# Minibinder edits against an Enterobacterales DUF2190 domain-containing protein

Target, a DUF2190 domain-containing protein from Enterobacterales (possibly a single domain): MNIPVLTTAHKVEAVVLPRQLVTHGTVTDEIVPAADGSKLIIGVTTIIGSAIGEAADVIRYGLAPVKYGADITAGQPLTADAEGRAVPAAAGNFYIGFAEYAGAEDDLGSVWIAPGQLAAAAAGG

Starting binder, 84 residues: HNHFYDRIYEFLLELLKRYEGRLSPEVRELLERFIERFREDPKNLMRQEEEFFADFRKQDLRSERGIVEEFFDELWEFWRELRR

Backbone model:
Amino acid sequence: MNIPVLTTAHKVEAVVLPRQLVTHGTVTDEIVPAADGSKLIIGVTTIIGSAIGEAADVIRYGLAPVKYGADITAGQPLTADAEGRAVPAAAGNFYIGFAEYAGAEDDLGSVWIAPGQLAAAAAGG
Amino acid sequence: HNHFYDRIYEFLLELLKRYEGRLSPEVRELLERFIERFREDPKNLMRQEEEFFADFRKQDLRSERGIVEEFFDELWEFWRELRR
Repeated sequence: MNIPVLTTAHKVEAVVLPRQLVTHGTVTDEIVPAADGSKLIIGVTTIIGSAIGEAADVIRYGLAPVKYGADITAGQPLTADAEGRAVPAAAGNFYIGFAEYAGAEDDLGSVWIAPGQLAAAAAGG
Repeated sequence: HNHFYDRIYEFLLELLKRYEGRLSPEVRELLERFIERFREDPKNLMRQEEEFFADFRKQDLRSERGIVEEFFDELWEFWRELRR
């Protein structure tokens, strides 16, 4: 079922790939591939990536296809690895959302986009 | 066992046929190559999608991006539903 979702267009500062996690670049409204969970992840690119100087469509809300970068279980909060693939978030990471279903590295995955940040690890547990 | 991948492949063939009259020859050829790559190595769908995108960009088919996004959205919806 295809449900209408929020998609926005952004000029890219580096090549973006299909179904890749992206974050803010250095210029207002511009994006780069996300490389880790250290800053806000703003969405997932569509099947059509983009070269520098072009615009990419970014899915900002809804259910999005995303490339997994590790073993994922359903419901896990997901963040970016060095290639902008979705991986389990660690304490303190920004996450793009939660895995809709399980999968393995390089699978076509699914994320319910609900951006947030995991709490830092509690001292002494 | 290949039931999931066989069903995806059959869906792709049907989908290509459905889109036939809306596709330029260039995009049709790329989609045919994508489908053959999937048939040969169905566990690596994301790789085949990335190769399609690379070829799509080399040929500068940006005016065709809407129909391509529609095609791959239908594949993803079928994939997701079948995976359940």

The site lay mostly on the target's strands and neighboring loops. Binder helices 3 and 4 gathered F53, F56, V68 and F72 around a loop carrying target I47, I48 and G49. Nearby, E49 and E50 formed salt bridges with target R19 and K67. Farther along helix 4, W76, W79, R80 and R83 covered a largely nonpolar patch that included target L63, P65, Y101 and L108. Residues not marked as the target's belong to the binder.

All structures and changes in binding described here were computed, not measured. Each mutant was built on the running best, initially the starting binder, and compared with it.

1. L45V, E81D and R84Y together were predicted to weaken binding. L45 had rested against target L108, while E81 and R84 had no consistent partner on the target. The shorter valine may have given up useful packing, but the mutant could not be placed reliably, and no edit could be singled out.

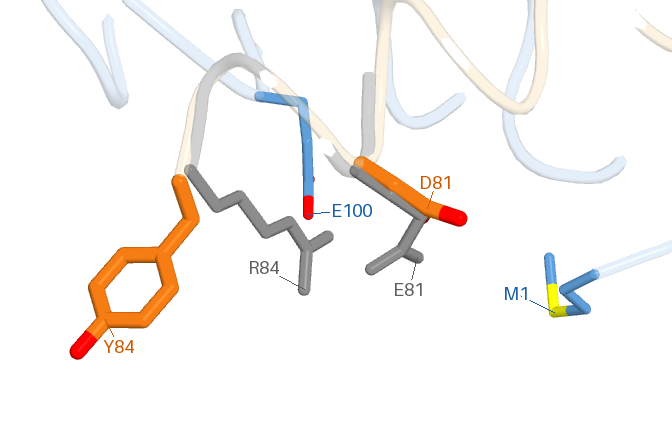
R84Y and E81D with target M1 and E100, showing old side chains in gray, new ones in orange and target residues in blue. The close-ups each come from a single predicted structure, whose polar contacts are dashed; the discussion ignores those that don't recur across predictions.

2. F53W was disfavored by the calculation. F53 had fitted its ring against target P18, I48 and G49, and with tryptophan the binder's position became uncertain. The larger indole probably needed more room than this part of the site offered.

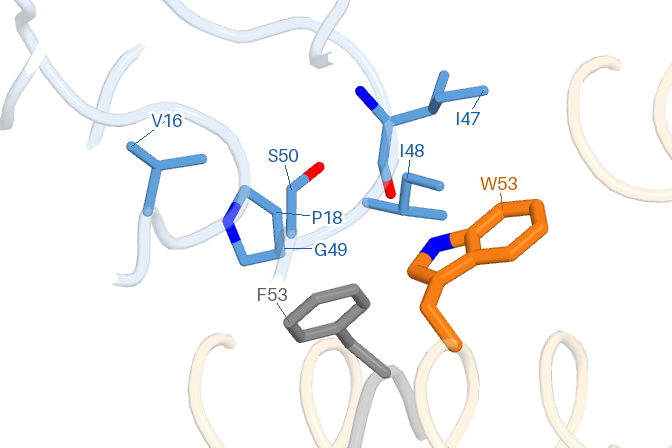
F53W beside target P18 and the target loop from I47 to S50.

3. R80N was predicted to be very harmful. The arginine, on helix 4, had lain against target L63, and the mutant gave no dependable model of the complex. Arginine can pack through its long aliphatic stem, a role that the short, polar asparagine probably could not fill.

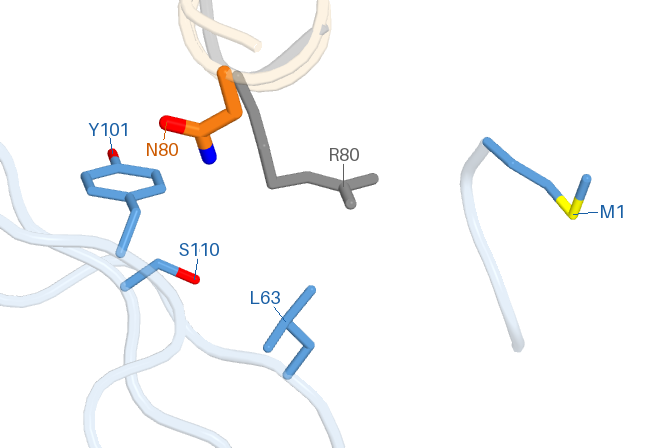
R80N overlaid on the earlier design's pose, with target L63, Y101 and S110.

4. R62K, R80L and E81Q were strongly disfavored by the calculation. R62, in a loop, had paired with target E54, R80 had touched target L63, and E81 had no steady contact. The new contacts could not be assigned with confidence. Mutant 3 made the loss of R80 the leading suspect, although the leucine was not tested alone.

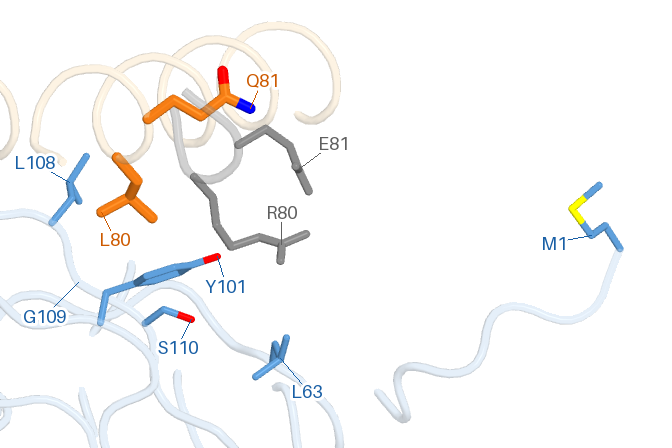
R80L and E81Q with target M1, L63 and Y101.

5. F53S was predicted to strengthen binding greatly. Where the ring had packed against target P18, I48 and G49, serine kept the proline contact and hydrogen-bonded to the backbone of target I47 and I48. E50 also reached target P18, and R57 bonded to the backbone of target I48. A small polar side chain apparently let helix 3 settle against the loop while satisfying its exposed backbone. This mutant became the running best.

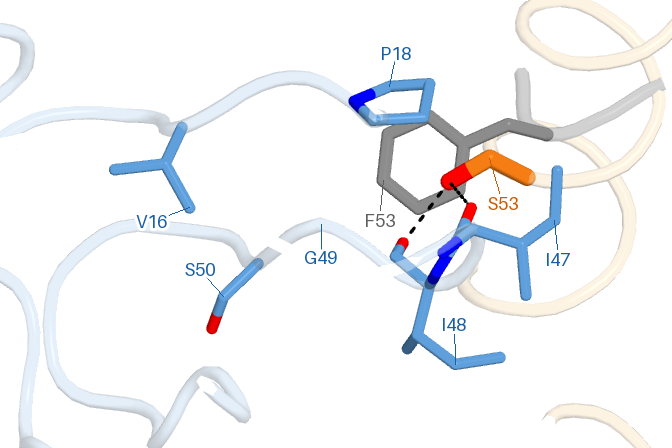
F53S with target P18, I47, I48 and G49.

6. F52L, R65E and E69A were predicted to be harmful as a set. F52 had packed against target I47, which leucine only grazed. E65 stayed on target I48 but lacked the arginine's salt bridge to target D57, and A69 gave up a hydrogen bond to target T46 and the surrounding packing. R57 also lost its backbone bond. Removing the like-charge pairing of E69 with target D57 evidently did not offset these losses.

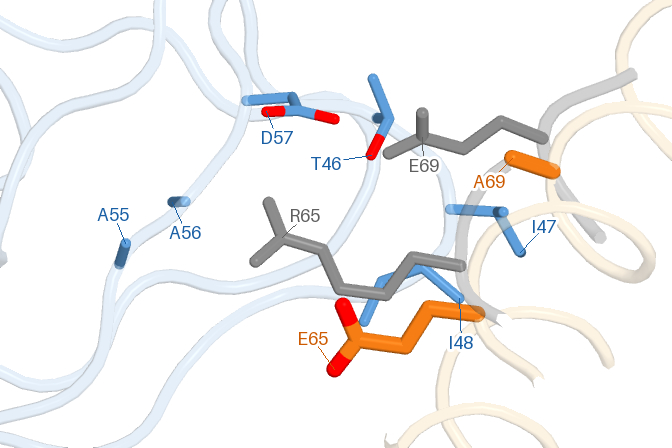
E69A and R65E near target T46, I48 and D57.

7. F56V, F72E and R83N sharply weakened predicted binding, leaving no trustworthy placement. F56 and F72 had covered target I48 and I47, respectively, while R83 had lain on target Y101 and bonded to the backbone of target A102. Shrinking one phenylalanine and swapping the other for an acid plausibly spoiled the hydrophobic cover of the isoleucines, though the edits were not separated.

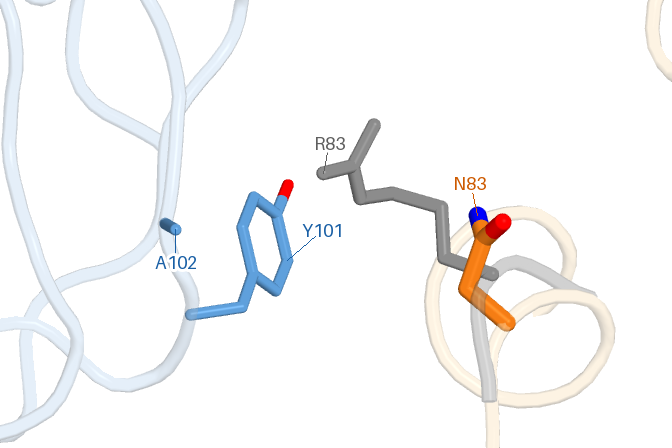
R83N superimposed on the earlier design's pose, next to target Y101 and A102.

8. S53T was disfavored by the calculation. Threonine kept the contact with target P18 and the bond to the backbone of target I47, but packed against target I48 instead of bonding to it. R57 lost its bond there too, and added packing along helix 4 did not compensate. As the aromatic residues had suggested, space at position 53 seemed tight, even for one extra methyl group.

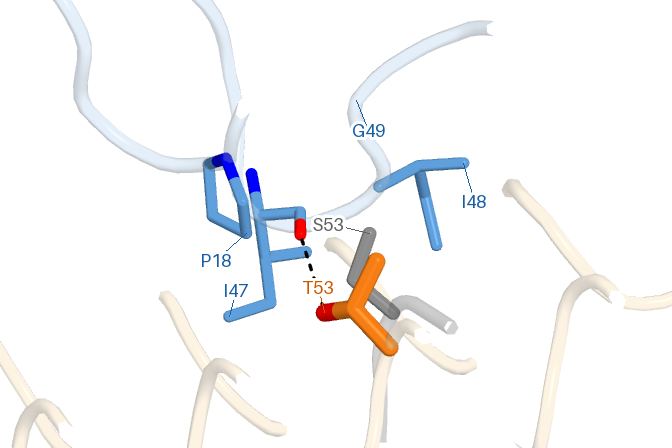
S53T alongside target P18, I47, I48 and G49.

9. E49K was predicted to weaken binding severely. Lysine still lay against target I47, but it put a positive charge beside target R19, where glutamate had made a salt bridge. The backbone bonds of S53 shifted from target I47 and I48 to target G49, and R57 lost its bond to target I48. Charge repulsion was the likely cause of the decline.

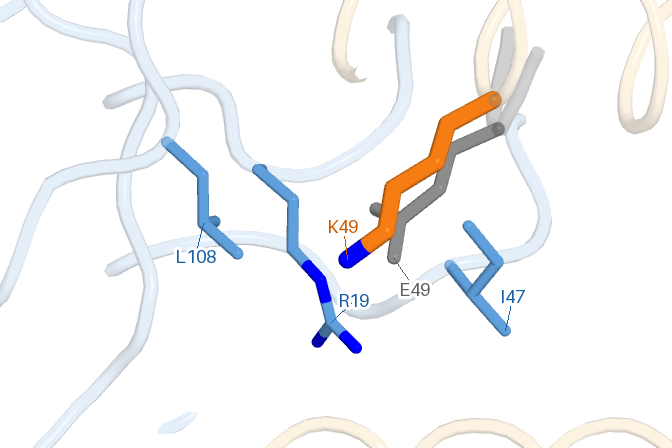
E49K with target R19, I47 and L108.

10. R57I was predicted to be helpful. Arginine had bonded to the backbone of target I48 and touched target S50, whereas isoleucine packed against target G49 and S50. S53 moved its backbone bonding to target G49, F52 reached target I48, and R65 added packing on target D57. A compact nonpolar side chain may suit the flat surface that glycine leaves exposed. R57I joined F53S in the running best.

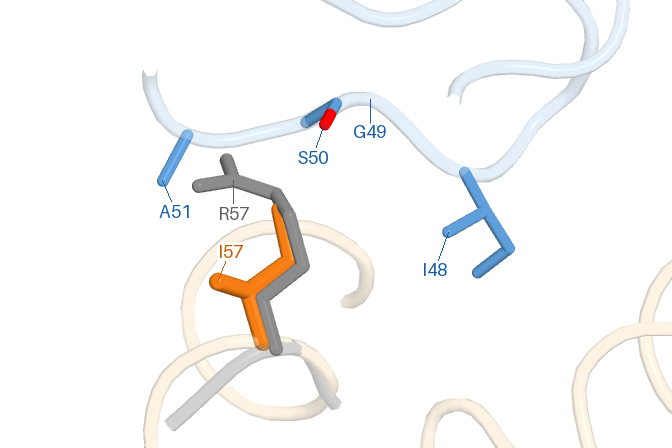
R57I beside target I48, G49 and S50.

11. E49K, F52M and W76H were heavily disfavored by the calculation. K49 again faced target R19, and M52 touched target I47 where F52 had touched target I48. Of tryptophan's contacts with target P65, L108 and S110, histidine kept only the proline. E49K alone had already carried a large predicted penalty, so this result said little about the other two edits.

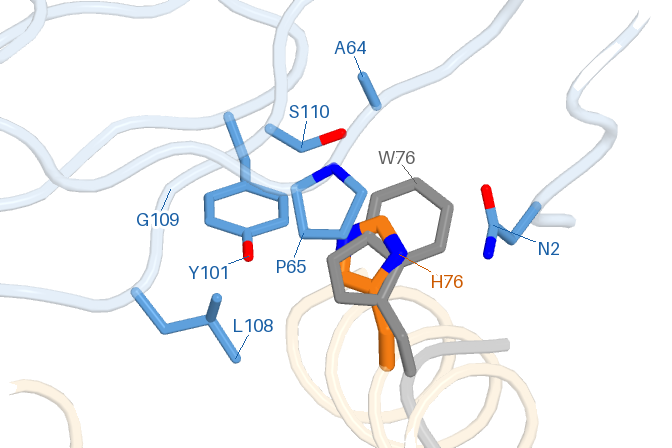
W76H with target P65, L108 and S110.

12. E50A, E69D and E77M were predicted to be harmful. Alanine lost the salt bridge to target K67 and most of the contact with target P18. The shorter D69 no longer bonded to target T46, yet remained near the negative charge of target D57. Position 77 only brushed the target's N-terminus before and after. Either of the first two edits could have accounted for the result.

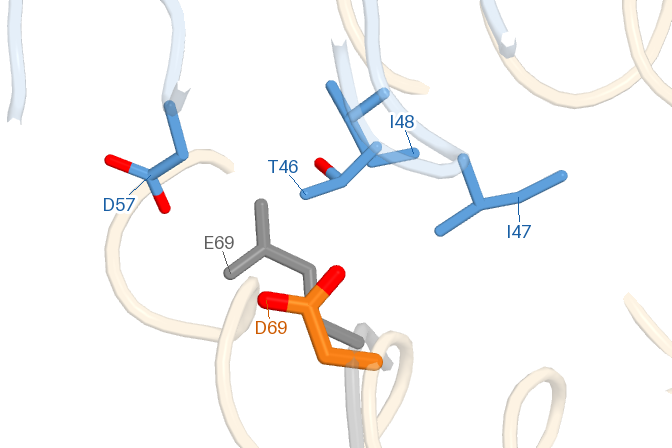
E69D near target T46, I47, I48 and D57.

13. E49A was predicted to be harmless, and the running best was left as it was. Alanine gave up the salt bridge to target R19 and made only faint contact with target P18 and I47. The bridge therefore looked dispensable, which suggested that E49K had suffered from adding a positive charge more than from removing a negative one.

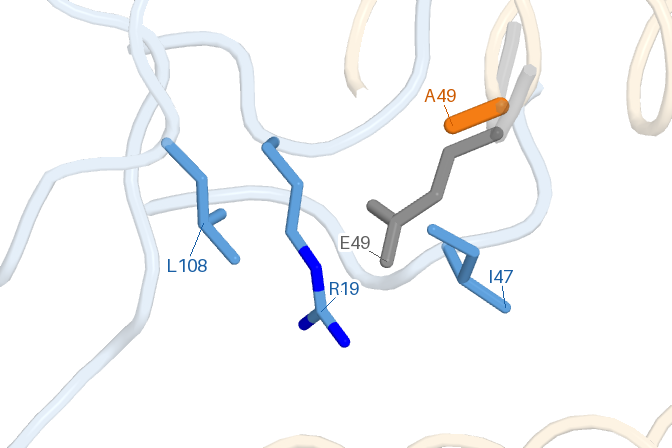
E49A alongside target R19, I47 and L108.

14. E49R, V68A and F72N were predicted to weaken binding greatly, and no reliable bound arrangement emerged. E49 had paired with target R19, while V68 and F72 had packed against target I48 and I47. The mutant probably combined charge repulsion with poorer hydrophobic cover, in unknown proportions.

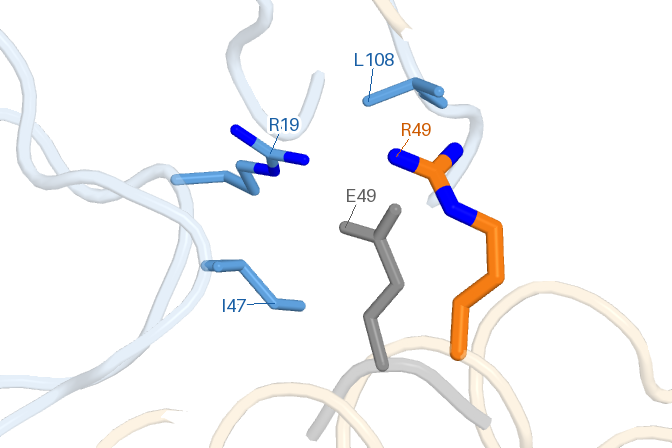
E49R laid onto the earlier design's pose, with target R19, I47 and L108.

15. R37K, W76Y and R83M were favored by the calculation, and all three entered the running best. Tyrosine kept tryptophan's contacts with target P65 and S110, traded target L108 for target L63 and A64, and added a hydrogen bond to target S110. M83 stayed on target Y101 without arginine's bond to the backbone of target A102, and R80 also reached target Y101. Position 37, on helix 2, had no steady contact in either form. The gain may have come from repacking along helix 4, but no single edit could be credited.

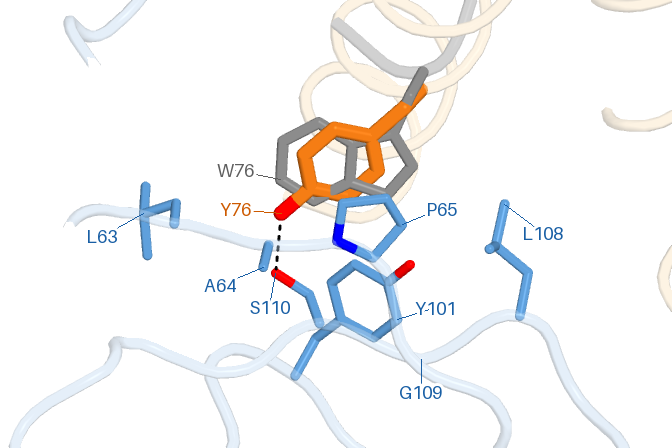
W76Y among target L63, A64, P65, L108 and S110.

16. E49K, E69A and F72L were predicted to be very harmful. The original residues had supplied the salt bridge to target R19, the hydrogen bond to target T46 and packing on target I47. The mutant's position was too uncertain to read new contacts from it. Lysine at 49 could have been enough by itself, so the cost of the other edits remained unknown.

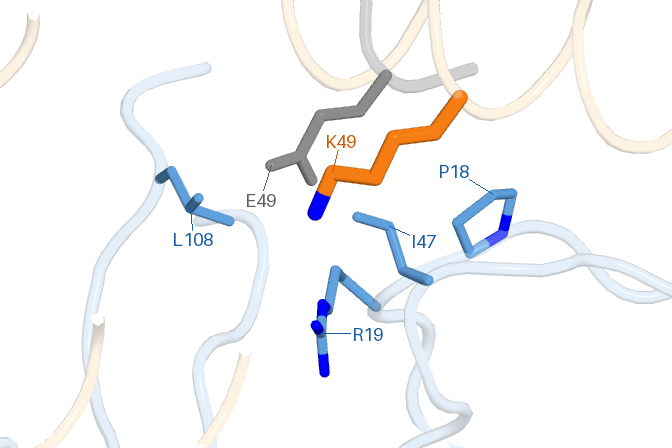
E49K near target P18, R19 and I47.

17. R62Q left predicted binding about the same and was not carried forward. By this stage the loop arginine only skimmed target E54, and glutamine made similarly slight contact with target I48. Y76 lost its contact with target L63 at no evident cost. Position 62 appeared to be peripheral in this design.

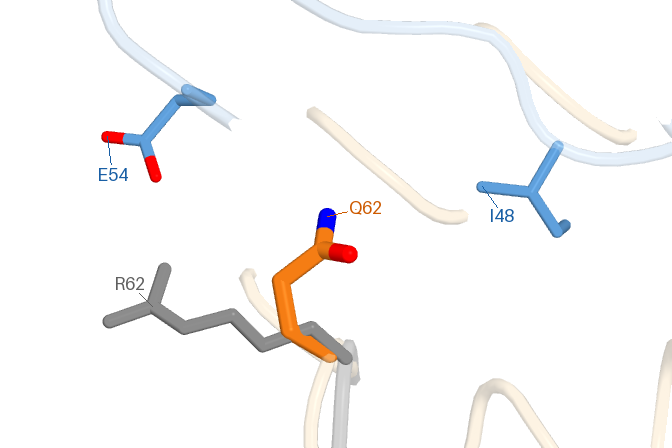
R62Q with target I48 and E54.

18. Y76S was neither favored nor disfavored by the calculation, so tyrosine stayed. Serine touched only target P65, losing the packing on target L63, A64 and S110 and the hydrogen bond to the last of these. The contacts did not explain why so large a loss was tolerated, and the result cautioned against crediting the tyrosine's contacts for mutant 15.

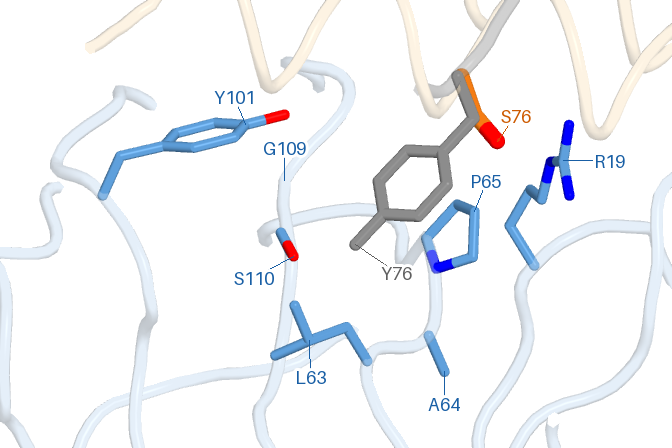
Y76S beside target L63, A64, P65 and S110.

The best design overall was mutant 15, which carried R37K, F53S, R57I, W76Y and R83M. The calculation favored it over the starting binder by a wide margin and modelled its interface with confidence.

Final binder: HNHFYDRIYEFLLELLKRYEGRLSPEVRELLERFIEKFREDPKNLMRQEEEFSADFIKQDLRSERGIVEEFFDELYEFWRELMR

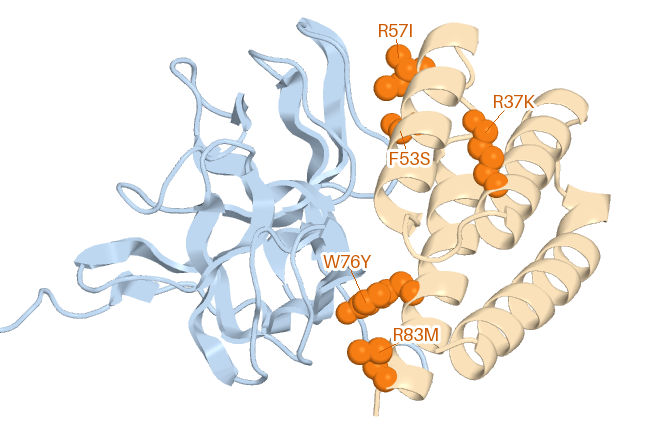
The whole final complex, with the target in pale blue, the binder in pale orange and the side chains that differ from the start as orange spheres.

Against this target, the predictions most clearly favored a close fit of helix 3 to the target loop from I47 to S50. Position 53 did best with a small side chain able to hydrogen-bond to the backbone: serine was preferred to threonine and strongly to phenylalanine, while tryptophan fell below phenylalanine. At 57, nonpolar isoleucine was preferred to arginine. On helix 4, the long R80 against target L63 was strongly preferred to asparagine.

The predictions also favored keeping hydrophobic F52, F56, V68 and F72 around target I47 and I48, along with the polar pairings of E50 with target K67, R65 with target D57 and E69 with target T46, although that evidence came only from combined edits. Position 62 tolerated glutamine, 76 serine and 49 alanine, so a modelled contact was not always a needed one. The main things to avoid were bulk at 53, a positive charge at 49 facing target R19, a short replacement for R80 and, less certainly, smaller or polar residues in the cluster covering the target's I47 and I48.